# Antibody replacements against 7,8-dihydroneopterin aldolase

The target is 7,8-dihydroneopterin aldolase from Bacteroidota, an enzyme of folate biosynthesis. The site is mostly helical, with some loop residues, and mixes small and hydrophobic side chains with lysines and arginines.

Target sequence: MENRITINDIRSYAFHGCMAEEEKTGAFFRTDVEMETDFRQAAENDDISGTVNYAAVYGIVQAEMKIRSRLIENVAYRIFVSIKKTFPQIKHLRIRVAKLNPPMDGNVGSAAVEIND

Starting antibody Fv: VH: EVQLVESGGGLVQPGGSLRLSCAASGFTVNDDYMHWVRQAPGKGLEWVASIFPEYGLIYYADSVKGRFTISADTSKNTAYLQMNSLRAEDTAVYYCARLWTQEGPDTPRSYWGQGTLVTVSS VL: DIQMTQSPSSLSASVGDRVTITCRASQSVFVLVAWYQQKPGKAPKLLIYSADYLASGVPSRFSGSRSGTDFTLTISSLQPEDFATYYCQQMSVTPYTFGQGTKVEIK

A model of the two together, with the target as the first chain:
């Protein structure tokens, strides 16, 4: 049985990017988290101690987003490492971080990085 | 203006307990990590514990895990460090801090209190 | 746990000298290294965050750099007020370990 917990569409306002103006003008970011973990016992017993706390995962994402990175890849990896360290029971973790309406030539809705293990 | 003020330090015998307080003003304790960092006399800095109260994220250094408890009272805008089973090696100045944080377009800053001395001695 | 090995433990230099302090992480910390200055009896002060960004209000003679897991703090022209102890810290994962410090003494 494949058991997954997802937290989708986490919105953050942050200052990631390589351009000098991005230090002063932020952008909106979307983060999606997918975690494979065995929560069968928690589900059967209605016990939060046997699963991953969604609010804590959300907090990790927001805390890492407050630290500026030049590369979206860097913030995505920081989120990945921090979640894995905090919740070692996660068997597989997928993180997707998207910068919405990035400052580029042309019309681009988002630019994203995805990290899986 | 951001201020952090530690209190509760003092002289205590080994095996004793103390509770340190970190009163914050100029920001809300609930909204980010608060940290305790200690420095033994003449020695370097050592991270002790962190709390993000809103999300219940709490972390400890191995040297204090099981003996120290970090907490926060958001209604008083104050973080705490309950120190039990104190040992001579816990003797240090204890700082509370916001390490780096970026709040809006300004560059990150760190904010530290003045420190409170804890002495564990017979 | 990630060890931050800082060197040298102390140095003596003259006003105007270029000073370099290094810090090696035992595993990847990405760019999440800060440098602090601490004067006797005072709390630490942030100089550099995210390896090479200058913190607010810090003189431009201070700079940081990274090569893999090696991090460097440079003072391009040492001033009398730069007599202090300097620490690196990684903020990638808990425990958020510090280097052991570098005491900078003015000759």

Binder residues carry H: for the heavy chain or L: for the light chain, and target residues have no prefix. Numbering runs sequentially along each chain rather than following an antibody scheme. All structures and binding outcomes here come from computation, and none has been measured. Each candidate is built from and compared with the baseline, meaning the best design so far.

## CDR-H2 and CDR-L2

The first candidate is H:L57S, in CDR-H2, and predicted binding is much weaker. The original leucine lies against A56, G59 and I60, a nonpolar stretch of target helix. Serine is short and polar, so it probably leaves that surface uncovered, although the model cannot place this variant reliably. The starting design remains the baseline.

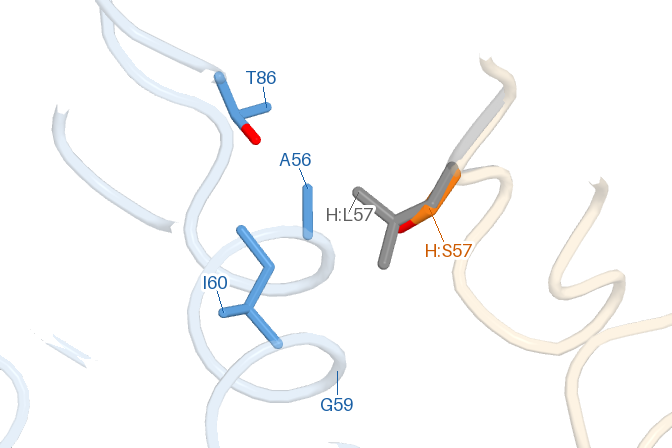
H:L57S is laid onto the earlier design's pose beside A56, G59, I60 and T86, with the old side chain gray, the new one orange and target residues blue. The close-ups each come from a single predicted structure, whose polar contacts are dashed; some don't hold up in repeat predictions, and the text doesn't count them.

With H:Y59K, two positions along, the modelled interaction gets weaker. The tyrosine rests on T86 and hydrogen-bonds to it, while the lysine variant has no dependable pose. Trading a flat ring for a flexible, positively charged chain plausibly costs packing, and nearby K85 may make the charge unwelcome. The tyrosine stays.

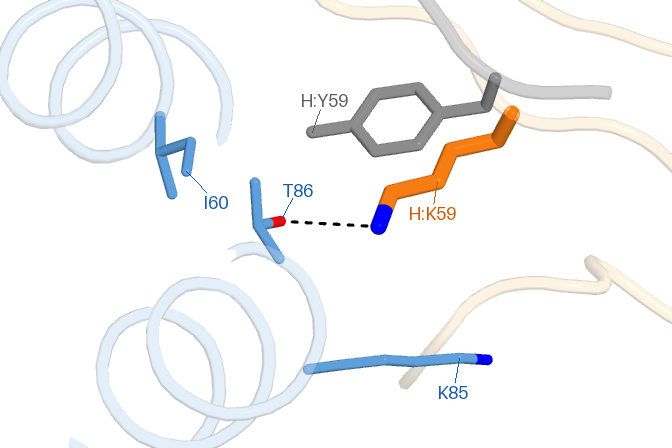
H:Y59K is shown with target residues I60, K85 and T86.

H:L57M makes the design much less likely to bind, by the model, and is dropped. Methionine is hydrophobic like leucine, yet no trustworthy arrangement emerges to replace the contacts with A56, G59 and I60. Together with the serine result, this suggests that the patch needs a particular shape as well as a nonpolar partner.

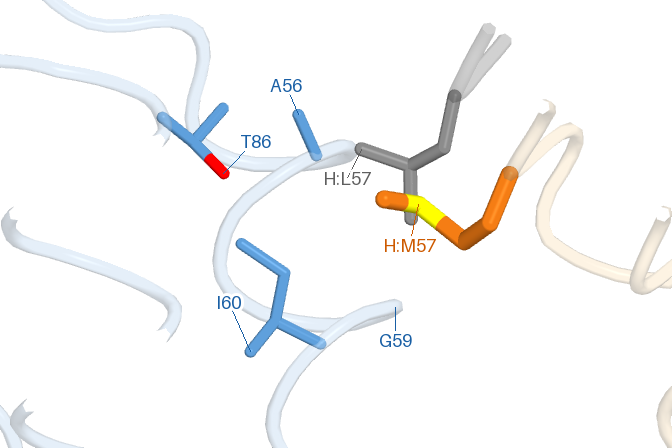
H:L57M appears beside A56, G59, I60 and T86.

In CDR-L2, the replacement L:S50P reduces predicted binding. The serine only grazes the target loop at I67 and R68, so lost contact explains little, and the variant's placement is uncertain. Proline restricts the backbone and removes an amide hydrogen, which could disturb the antibody loop. Serine is retained.

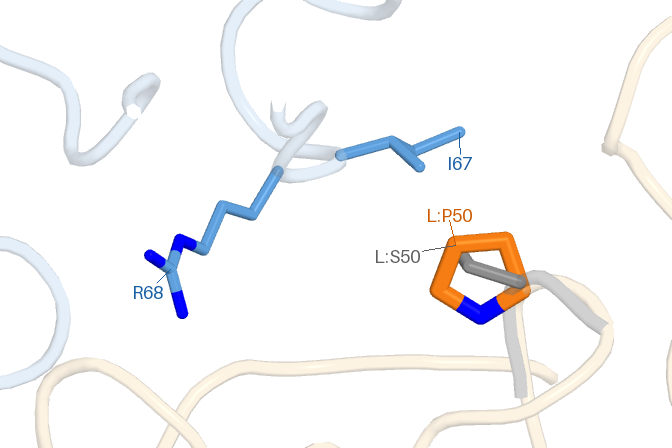
L:S50P is overlaid on the earlier design's pose near I67 and R68.

A candidate combining H:Y55L with L:S50W is expected to be a weaker binder. It removes the ring that lies against Y58 and G59 and puts a bulky indole where serine skims I67 and R68. Lost packing or new crowding could each be responsible, but the pose is unresolved and the replacements are not tested separately. Neither is kept.

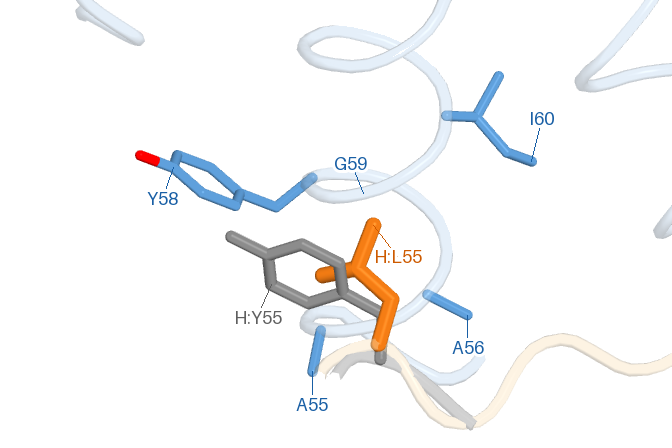
H:Y55L is superimposed on the earlier design's pose with A55, A56, Y58, G59 and I60.

## CDR-L1 and other contacts with the helices

Pairing L:V31N with L:L32Q in CDR-L1 improves predicted binding. Valine at L:31 has only marginal contact with N74, whereas asparagine hydrogen-bonds to it. At L:32, glutamine lies against R78 just as leucine does. Amide side chains seem well suited to this polar patch, and the new hydrogen bond is an attractive explanation, but the gain belongs to the pair. Both enter the baseline.

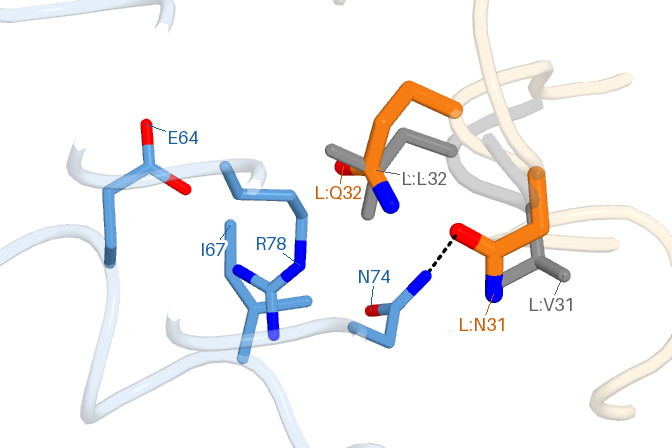
L:V31N and L:L32Q are shown among E64, I67, N74 and R78.

When H:L57I and L:F30V are made together, predicted binding is weaker. The contacts of H:57 shift from A56 and I60 to G59 and I60, and those of L:30 from Y77 and V81 to N74 and Y77. Elsewhere, H:D32 loses its salt bridge with K66 and H:Y59 loses its hold on T86. New contacts from H:F52 to K66, H:Y55 to Q62 and H:Q102 to F15 apparently do not compensate. The interface seems to resettle, with either replacement a possible cause, and both are discarded.

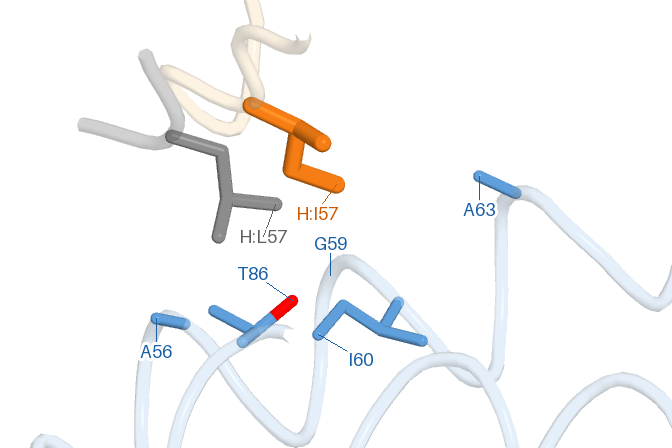
H:L57I is drawn with A56, G59, I60, A63 and T86.

The next candidate joins H:L57F to L:T94R in CDR-L3, and the modelled interaction gets much weaker. In the baseline, H:L57 covers A56 and I60, and L:T94 has a backbone hydrogen bond to K85. The variant cannot be positioned with confidence. Phenylalanine may be too bulky for the helix surface, and arginine may be repelled by K85, but their effects cannot be separated. The baseline stands.

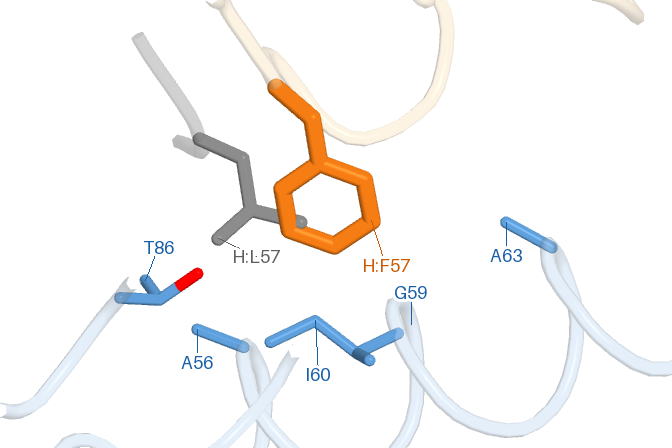
H:L57F is shown against A56, G59, I60, A63 and T86.

## The aromatic residues of CDR-H2

H:Y59F leaves predicted binding essentially unchanged. Phenylalanine gives up the hydrogen bond to T86 but still rests against that residue. Since lysine here does cost predicted binding, the ring probably matters more than the hydroxyl. The baseline keeps its tyrosine.

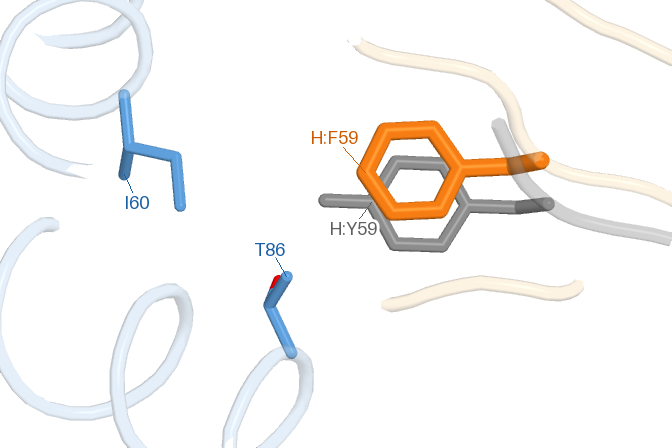
H:Y59F appears next to I60 and T86.

With H:F52W, the design is less likely to bind, by the model. Phenylalanine sits over G59 and A63, while tryptophan retains only A63. Such small target residues let a ring approach the helix closely, and the larger indole may fit that space less well. It is not adopted.

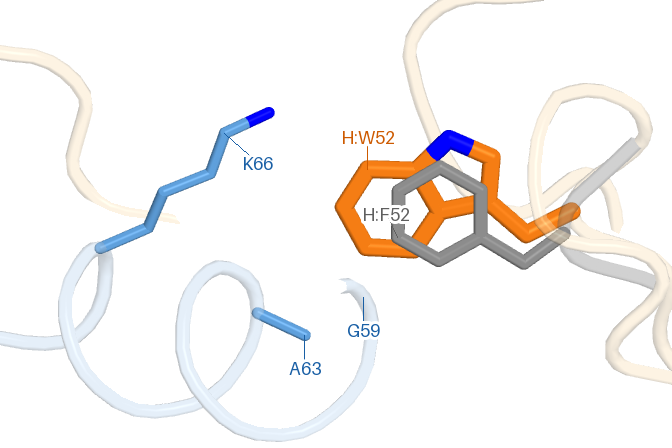
H:F52W is drawn beside G59, A63 and K66.

With H:F52Y at the same position, predicted binding is stronger. The contacts do not explain this, since tyrosine only brushes G59, A63 and K66, where phenylalanine sits against the first two. One possibility is that it preserves the ring size while offering a polar group near the lysine. H:Y52 joins the baseline.

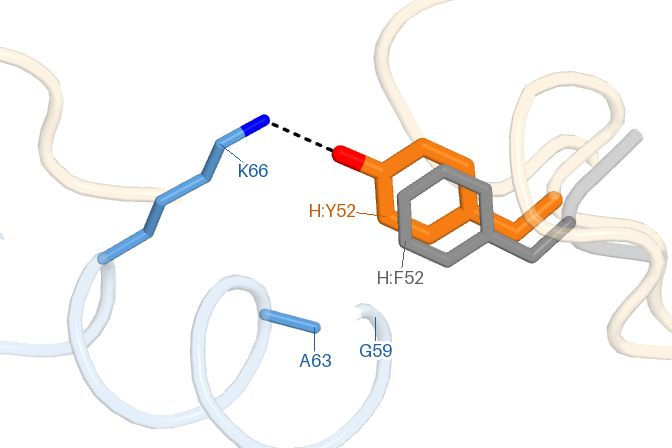
H:F52Y is drawn beside G59, A63 and K66.

H:Y55D sharply reduces predicted binding and is set aside. Tyrosine covers Y58 and G59, and the aspartate variant yields no reliable structure of the complex. A short carboxylate is costly to remove from water and probably cannot substitute for a broad ring here, even though other parts of the site are positively charged.

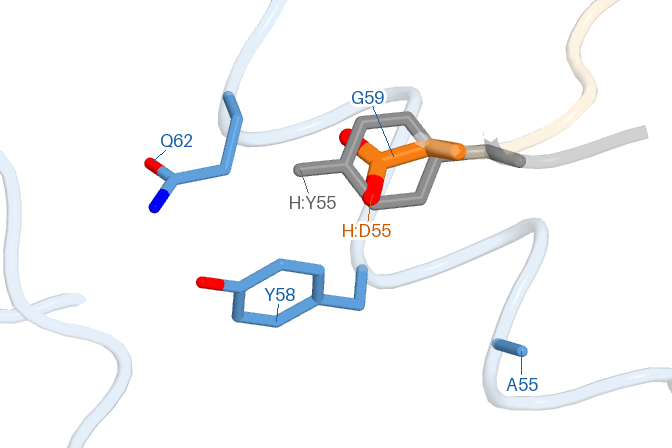
H:Y55D is shown with A55, Y58, G59 and Q62.

## CDR-H3 and the light chain around R78

After H:D106E in CDR-H3, predicted binding is about the same. Neither aspartate nor glutamate makes lasting contact with the target. Adding a methylene while keeping the charge presumably changes little that the target can sense, and aspartate stays.

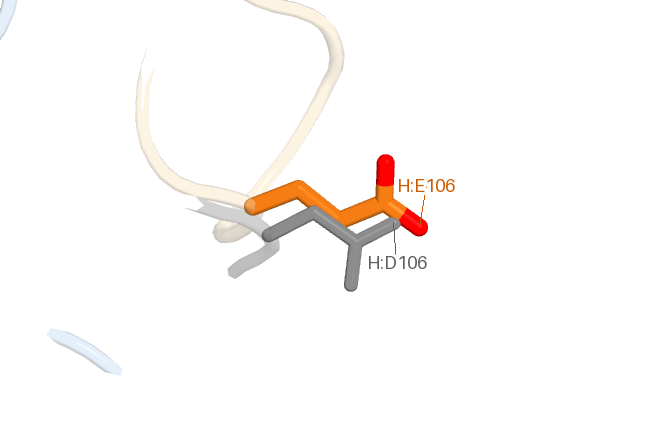
H:D106E is shown with no target residue close enough to draw.

The candidate carrying L:S92L in CDR-L3 is expected to be a stronger binder. Serine makes only glancing contact with V81 and S82, while leucine settles against R78 and V81. Arginine has a nonpolar stem beneath its charged tip, so that stem and the valine may together offer leucine a hydrophobic surface. The replacement is carried forward.

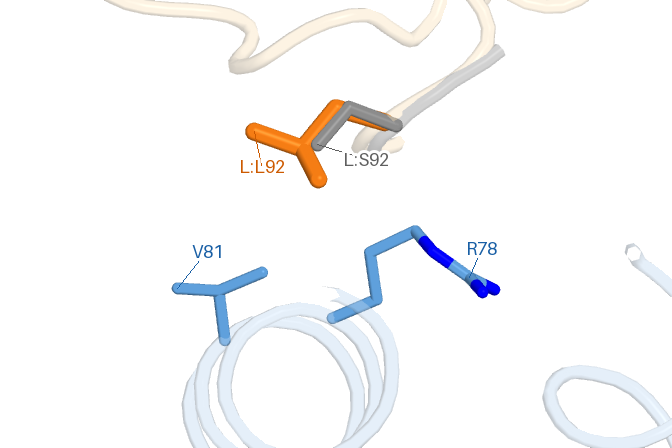
L:S92L appears with R78 and V81.

L:T94Y makes no appreciable difference to predicted binding. The backbone hydrogen bond to K85 gives way to a faint contact between tyrosine and the same lysine. That bond may contribute little, or the ring may offset its loss in a way the contacts do not show. Threonine remains.

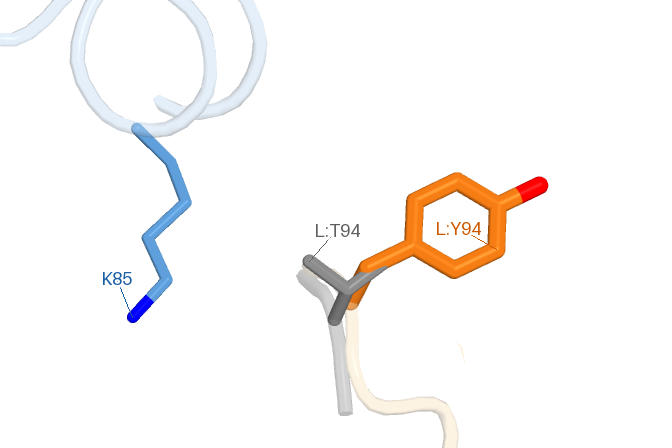
L:T94Y is shown next to K85.

Combining L:L92Y with L:V93S makes the modelled interaction far weaker. Tyrosine still meets R78 and V81, but serine hardly reaches V81 and K85, against which valine fits closely. The salt bridge from H:E103 to K66 and the contact of L:F30 with R78 also disappear. Lost hydrophobic cover at L:93 is a plausible cause, as is displacement by the larger ring at L:92. Neither replacement is retained.

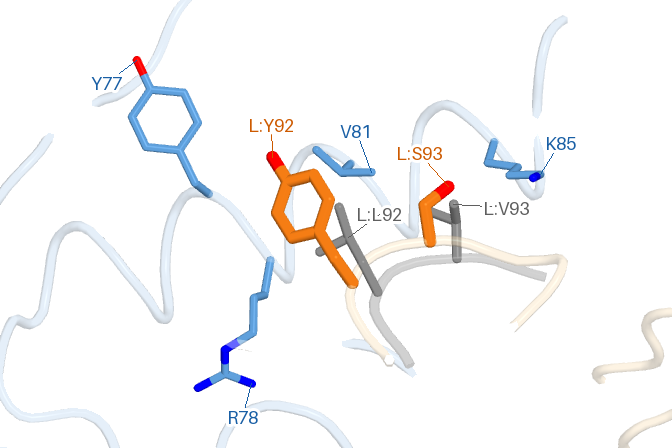
L:L92Y and L:V93S are drawn with Y77, R78, V81 and K85.

Back in CDR-L1, L:Q32Y weakens predicted binding. Both side chains lie against R78, so the contact differences arise elsewhere. H:Q102 gains a hydrogen bond to the backbone of R68, while H:E103 loses its salt bridge with K66 and L:F30 parts from R78. The rigid ring may nudge the interface out of its previous fit. Glutamine is kept.

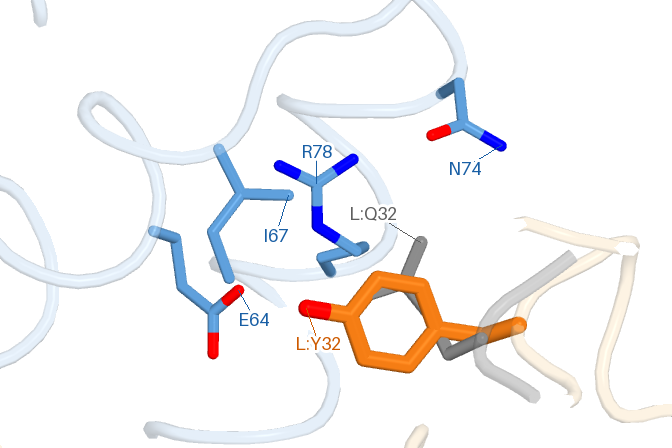
L:Q32Y is shown among E64, I67, N74 and R78.

## The whole interface

The best design carries H:F52Y, L:V31N, L:L32Q and L:S92L. Its predicted binding is much stronger than that of the starting Fv, and its interface is modelled with confidence.

Final sequence: VH: EVQLVESGGGLVQPGGSLRLSCAASGFTVNDDYMHWVRQAPGKGLEWVASIYPEYGLIYYADSVKGRFTISADTSKNTAYLQMNSLRAEDTAVYYCARLWTQEGPDTPRSYWGQGTLVTVSS VL: DIQMTQSPSSLSASVGDRVTITCRASQSVFNQVAWYQQKPGKAPKLLIYSADYLASGVPSRFSGSRSGTDFTLTISSLQPEDFATYYCQQMLVTPYTFGQGTKVEIK

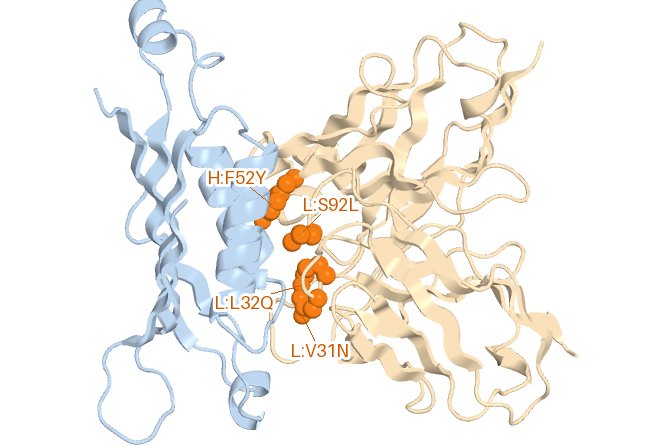
The final complex has the target in pale blue and the binder in pale orange, with side chains that differ from the start as orange spheres.

Along the helix from A56 to A63, the predictions favor closely fitted, largely nonpolar side chains, especially leucine at H:57 and tyrosine at H:55. Beside them, either tyrosine or phenylalanine at H:59 serves against T86. Tyrosine is preferred at H:52, where in the final model it rests on A63 and hydrogen-bonds to K66. That model also pairs H:D32 and H:E103 with K66 and L:D52 with R70, and sets H:W100 against I67, although no candidate tests these binder positions.

On the light chain, the predictions favor the amide pair L:N31 and L:Q32 facing N74 and R78, and leucine at L:92 against R78 and V81. L:F30 and L:V93 complete the hydrophobic cover around V81, though the evidence for keeping them comes from paired replacements.

The changes to avoid, by the model, are departures from leucine at H:57, aspartate at H:55, lysine at H:59, proline at L:50, tryptophan at H:52 and tyrosine at L:32. Overall, the predictions favor nonpolar side chains of matching shape on the helix faces, with polar partners for K66, R70 and N74.